Side-chain substitutions in a minibinder against DNA gyrase subunit A

The target is DNA gyrase subunit A from Nocardioides.

Target sequence: MTFGRSVNDVRNDLRNAQEYIQVIEAILVAANDAHGVLDVVLLASGQPAARRALEEQYGLTEMQATAVLDMQLGRLNAVDVAEFERHYQELVERVATLTAELAAR

Starting binder: SREEVERLEREFNRVVREHGVEPRTERMLRRLLDLLKEESGEVLEGAIFLVRAFLRAVAAGRPERARFAARALAKVFAAVEAAQEERRAQ

Predicted starting complex, target first:
Amino acid sequence: MTFGRSVNDVRNDLRNAQEYIQVIEAILVAANDAHGVLDVVLLASGQPAARRALEEQYGLTEMQATAVLDMQLGRLNAVDVAEFERHYQELVERVATLTAELAAR
Amino acid sequence: SREEVERLEREFNRVVREHGVEPRTERMLRRLLDLLKEESGEVLEGAIFLVRAFLRAVAAGRPERARFAARALAKVFAAVEAAQEERRAQ
């Protein structure tokens, strides 16, 4: 039962869920403009330049741009993108549940 | 901090003006933002995170995402409101 967990366990779960949402948001940005992302990469003069260009053009953090550069291209098919969208919403709900739990304690 | 909530409130007002927000959701979020001025730590950070997720969804024209975020925020609002009311009773 979740009520038996320590406050630190809940805090760690909350932080992890928030970080994972940021990664999924970056993947979904890439899925929504895959050709644009590929153009940035193909024109960059190295991986650090590609990362900075993604940060600037898509408003991504450094961690998010790294996630885009490291993702498997094959995961951009329609089935996996729909799964990323569903997982995003599940994580949003999880953040809400964990935040509410911390508020009640 | 209170300053963080005030910045978020300005961002919220801008999004409402530029994109519109469903009126019941807008009222709930204004009340939540007021309650958050008395919060700190992970509760505040978690709530701010979700408000920003909602605002991004609205600005991006993603109504299903915005609706999910609004439902998530209603849960947080109820919990924060109850916790603050309990603290005042003690």

All structures and changes in binding described here come from prediction, not measurement.

In the first round, the binder bearing E64D and R65V is predicted to bind about as strongly as the start. Both positions lie in helix 4, and 64 makes no stable target contact either way. V65 still rests against target Y88 but loses the salt bridge to target E85, which suggests that bridge is dispensable. The starting sequence remains the working design.

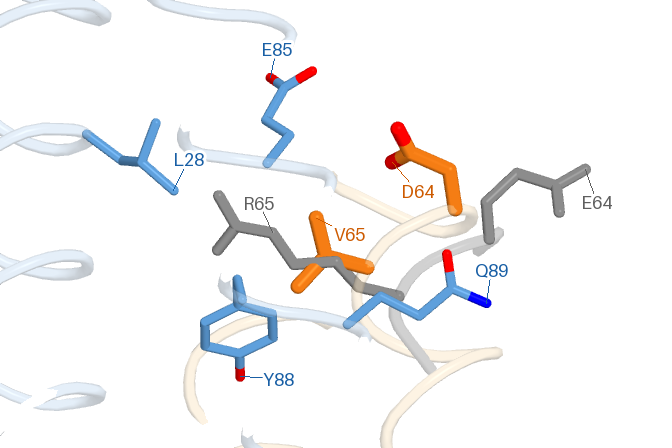
R65V and E64D near target L28, E85, Y88 and Q89, with old side chains gray, new ones orange and target residues blue. Throughout, dashed lines are the polar contacts of just the one model drawn; some don't hold up in repeat predictions, and the text doesn't count them.

F49S, in helix 3, yields a binder expected to grip about as firmly as the working design. The ring's packing against target Q18 and I21 gives way to glancing contact with target Q18 and V95. New contacts may compensate: binder E45 forms a backbone hydrogen bond to target Q18, and binder L50 reaches target V92. The substitution is not kept.

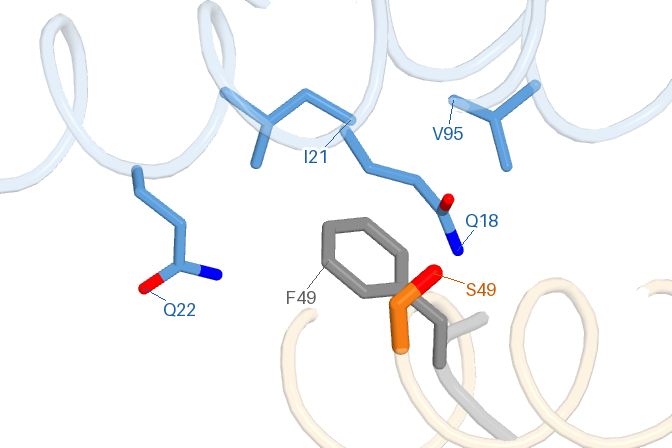
F49S with target Q18, I21, Q22 and V95.

With E42D and E64R, the modelled interaction gains strength. In helix 3, the shorter D42 preserves the packing and salt bridge with target R11. R64 now grazes target Q89, and binder R62 gains a hydrogen bond to target N32. Neither substitution is tested alone, so the credit belongs to the pair, and both enter the working design.

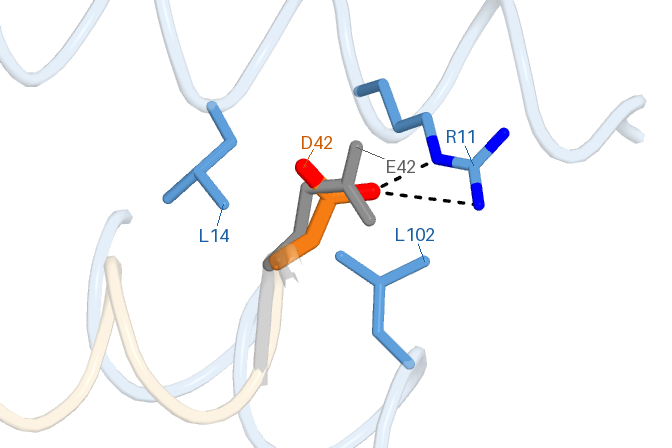
E42D with target R11, L14 and L102.

For E45T, the prediction is a looser binder than the working design. This helix 3 position only brushes target Q18 with either side chain, so the contacts do not explain the loss. Threonine's poorer fit to helical geometry is one possibility.

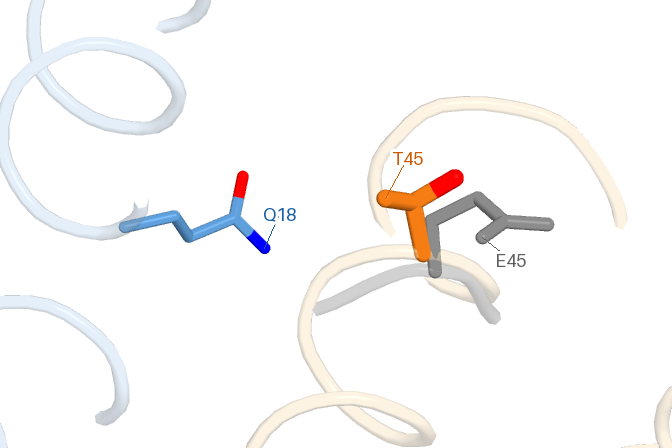
E45T beside target Q18.

Bearing F49S, now alongside D42 and R64, the binder is predicted to bind less strongly. Serine makes the same light contacts as before, with the same gains at binder E45 and L50. In this background, however, the ring covers target Q22 as well as Q18 and I21, so there may be more to lose by removing it.

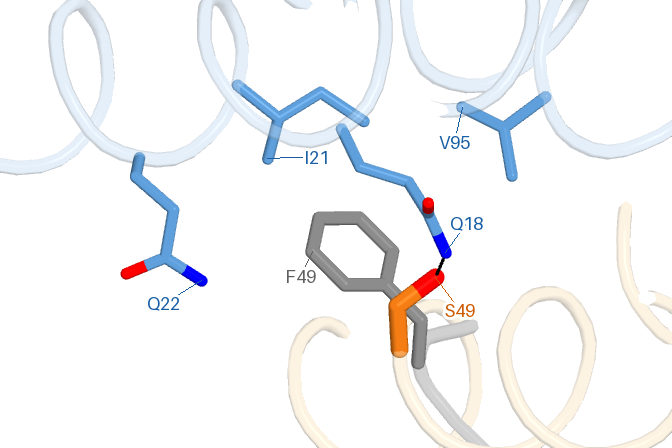
F49S among target Q18, I21, Q22 and V95.

G46I yields a binder with a weaker computed grip. The helix 3 glycine lies just within reach of target Q18, V95 and T99, whereas isoleucine presses against target L14 and T99. Added contact need not help: a branched side chain may crowd a spot where the helices approach closely.

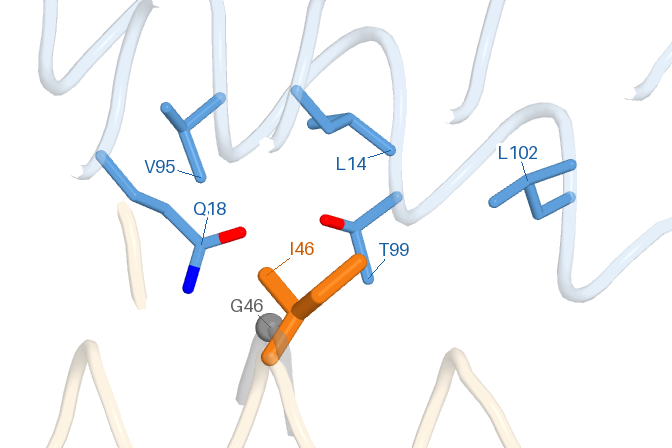
G46I with target L14, Q18, V95, T99 and L102.

With L50I and F68Y, the predicted interaction loses strength. I50 in helix 3 still meets target V95 and A96, but Y68 in helix 4 holds only target Q89, giving up V92 and E93. Binder F49, R62 and R65 also lose contacts with target Q22, N32 and Y88, respectively. The interface seems to shift, and either substitution could be responsible.

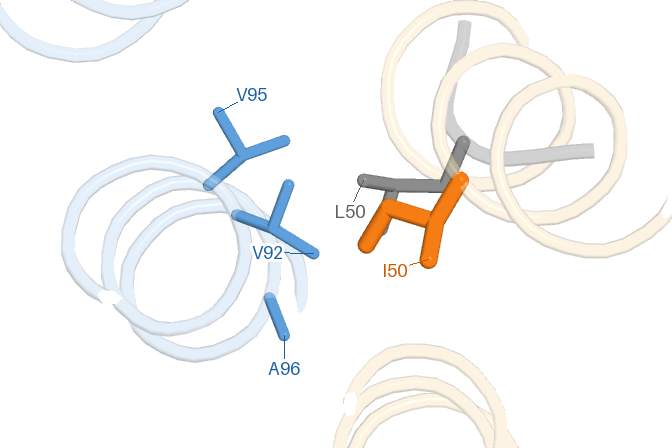
L50I with target V92, V95 and A96.

For R88E, predicted binding is on par with the working design. This helix 4 position of the binder has no lasting target contact before or after, which probably explains why reversing its charge matters little. Arginine stays.

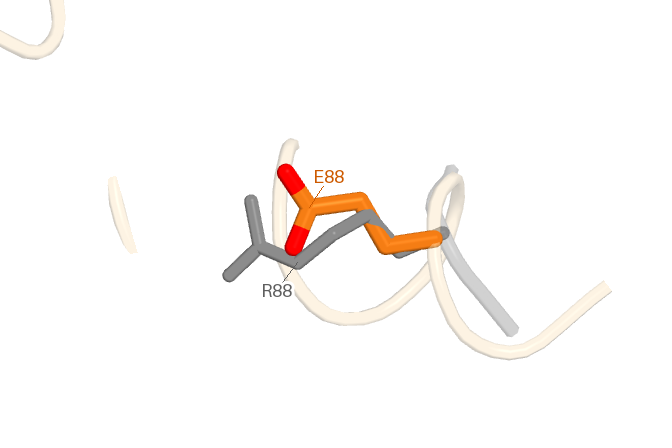
R88E, with no target residue near enough to draw.

Bearing F68I, the binder is expected to bind with essentially unchanged strength. Isoleucine keeps contact with target Q89 and V92, while target E93 loses both this packing and its salt bridge to binder K75. An aromatic ring appears optional here, though the working design retains F68.

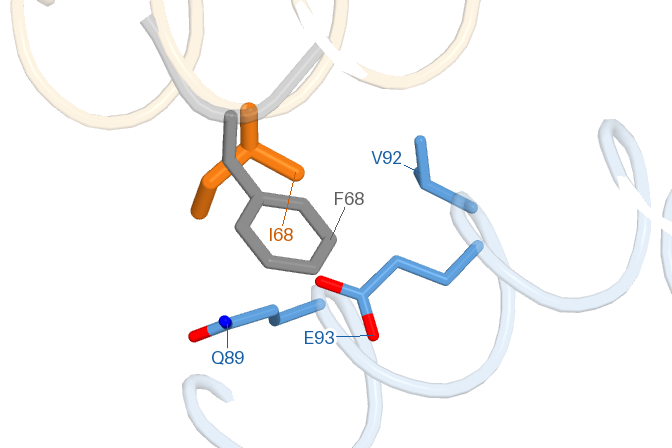
F68I with target Q89, V92 and E93.

L50A with F68M yields a binder predicted to grip far less firmly. Alanine cannot reach target V95 and A96, and M68 retains only target Q89. Binder F49 trades target Q18 and Q22 for V95, binder A53 picks up target V92, and binder R62 releases target N32. Stripping leucine from a hydrophobic patch is a plausible cause, but this round does not isolate it.

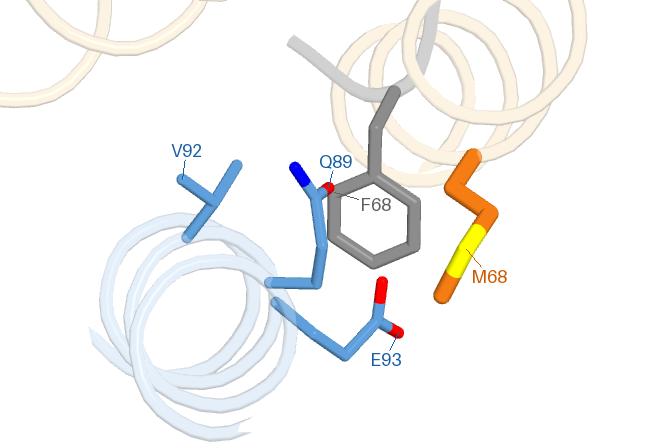
F68M with target Q89, V92 and E93.

The modelled interaction of the R62N variant roughly keeps the strength of the working design. The shorter loop residue loses the hydrogen bond to target N32, and binder F68 slips off target E93. Neither contact seems essential, and the substitution is not carried forward.

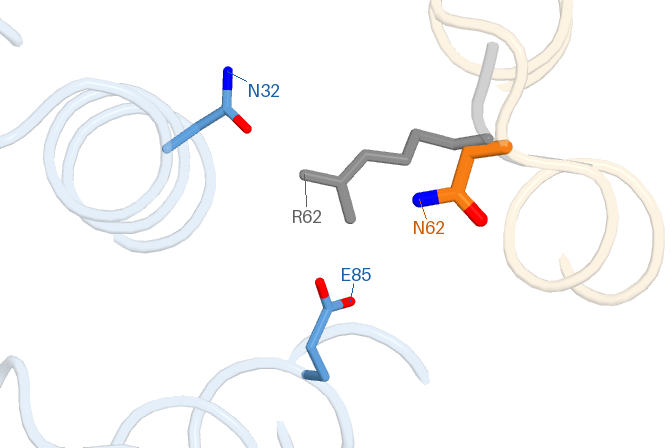
R62N with target N32 and E85.

For A72L, the prediction is a much looser binder. Alanine in helix 4 sits lightly against target V92, E93 and A96, and leucine engages them more fully. Meanwhile, binder F49 exchanges target Q22 for V95, and binder R62 and R65 lose their polar links to target N32 and E85. The extra bulk probably pushes the helices out of their close fit.

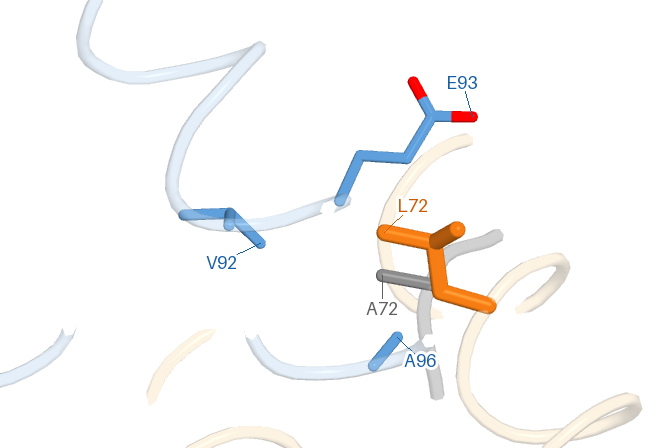
A72L with target V92, E93 and A96.

Bearing R56L and A69S, the binder is computed to bind less strongly. Leucine in helix 3 abandons the salt bridge to target E25 and makes no stable contact in its place. In helix 4, serine skims target V92, as alanine does, and also target Y88. The lost charge pair is a likely cause, although the new hydroxyl may contribute.

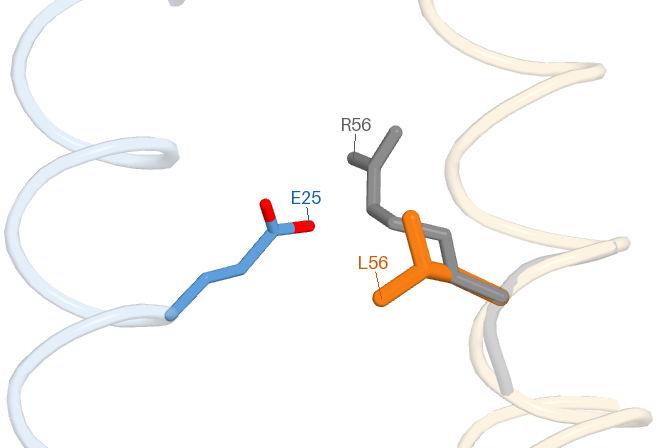
R56L beside target E25.

V43I with A72I yields a binder whose predicted grip is far weaker. I43 in helix 3 keeps valine's contacts with target L102 and A103, while I72 presses on target V92 and E93. Binder K75 loses its contact with target A96 and hydrogen bond to target T97, and binder V76 leaves target T99, although binder A83 gains target A103. Given A72L, bulk at 72 is the stronger suspect, but V43I is not cleared.

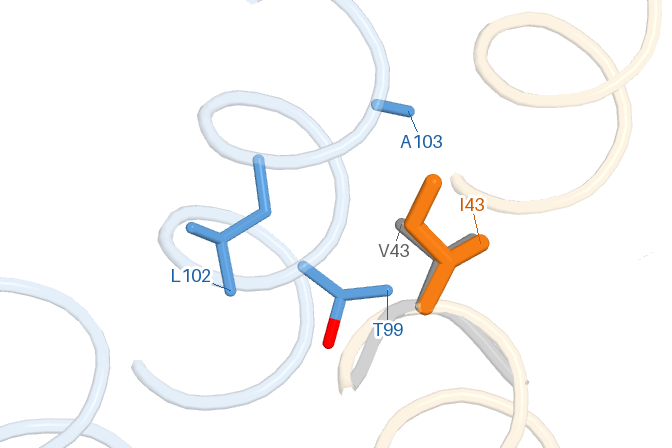
V43I with target T99, L102 and A103.

With A53L and V80A, the computed interaction holds about the same strength. In helix 3, position 53 swaps faint contact with target E25 and Y88 for packing against target I21, while position 80 in helix 4 still only grazes target A103. Binder R62 and R65 lose contact with target N32 and Y88, so gains and losses may cancel. Neither substitution is kept.

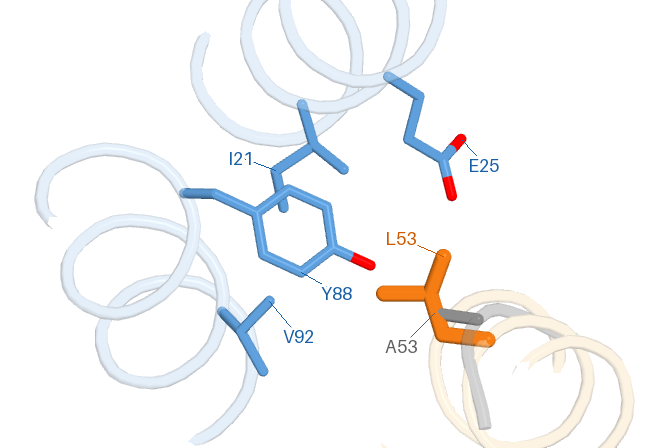
A53L with target I21, E25, Y88 and V92.

For F49T, predicted binding is level with the working design. Threonine lies against target Q18 and I21 and hydrogen-bonds to that glutamine, while binder E45 and L50 gain the contacts seen with serine. Its extra methyl group may preserve packing that serine cannot. F49 stays.

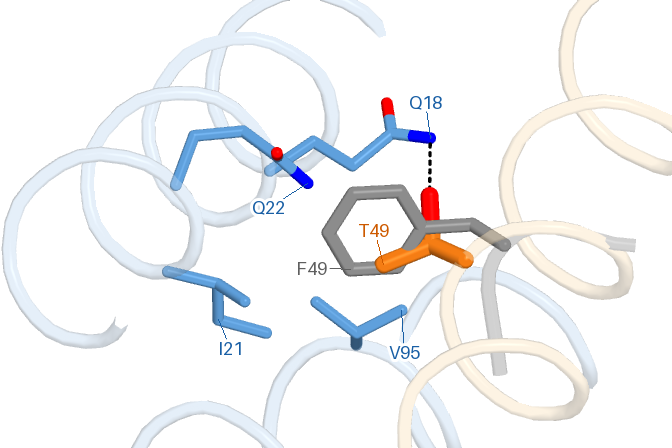
F49T with target Q18, I21, Q22 and V95.

Bearing V76A, the binder is predicted to bind less strongly. Valine in helix 4 nestles against target A96 and T99, which alanine hardly reaches, and binder F49 also loses target Q22. These small target side chains probably leave a space that the binder needs to fill.

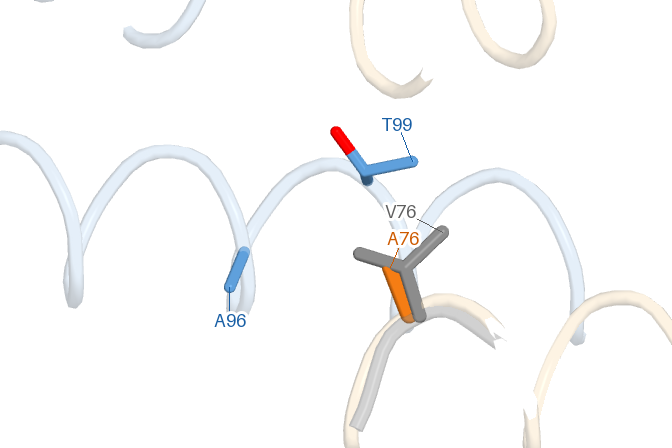
V76A with target A96 and T99.

R65M yields a binder expected to grip more firmly than the working design. Methionine gives up the salt bridge to target E85 but lies against target L28, E85 and Y88. Binder R62 moves from target N32 to target L28, packing against it and hydrogen-bonding to its backbone. Binder L50 gains target V92, while binder F68 loses target V92 and E93. A long, flexible nonpolar chain seems to suit this patch; the shorter valine brings no gain in the first round, albeit with different neighbours. R65M is kept.

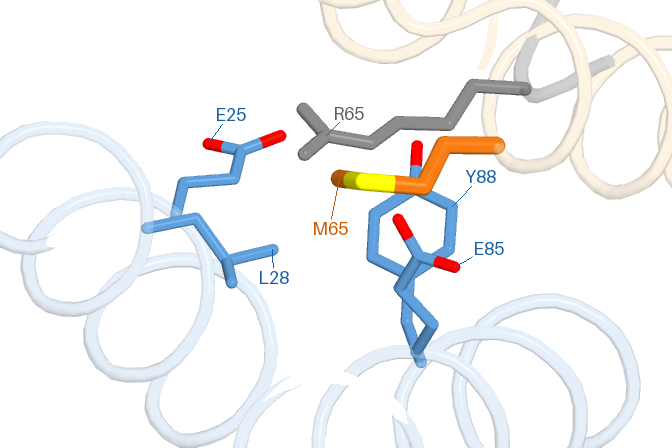
R65M with target E25, L28, E85 and Y88.

The best design overall carries E42D, E64R and R65M. It is predicted to bind far more strongly than the start, with a confidently modelled interface.

Final sequence: SREEVERLEREFNRVVREHGVEPRTERMLRRLLDLLKEESGDVLEGAIFLVRAFLRAVAAGRPRMARFAARALAKVFAAVEAAQEERRAQ

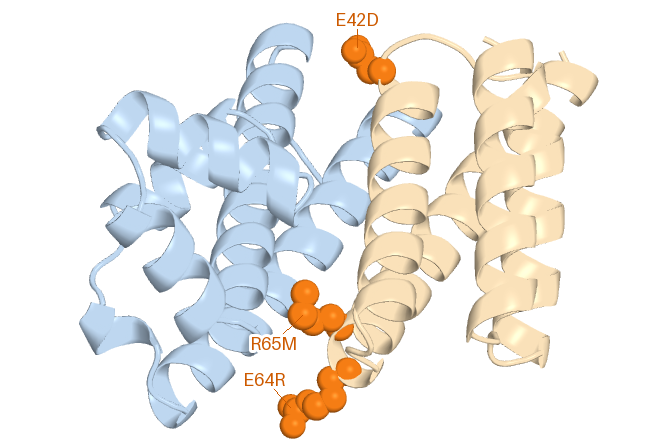
The final complex, with the target pale blue, the binder pale orange and side chains that differ from the start as orange spheres.

For this target, the predictions favor a largely nonpolar face on binder helices 3 and 4, laid against the target's helices. That means leucine at 50 over target V92, V95 and A96, valine at 76 against target A96 and T99, and methionine at 65 against target L28 and Y88. Binder V43 extends the face to target L102 and A103. Around it, the favored design pairs binder D42, R56 and K75 with target R11, E25 and E93, though the last of these bridges appears expendable. D42 is favored together with R64, with their separate effects unknown.

There is some freedom at binder position 49, which accepts phenylalanine or threonine more reliably than serine, and at 68, which accepts phenylalanine or isoleucine. Binder positions 62 and 88 also tolerate the substitutions tried.

The predictions argue against adding bulk at binder G46 and especially A72, shrinking V76, or placing threonine at 45. On the less direct evidence of paired substitutions, they also favor leaving binder L50 and R56 alone.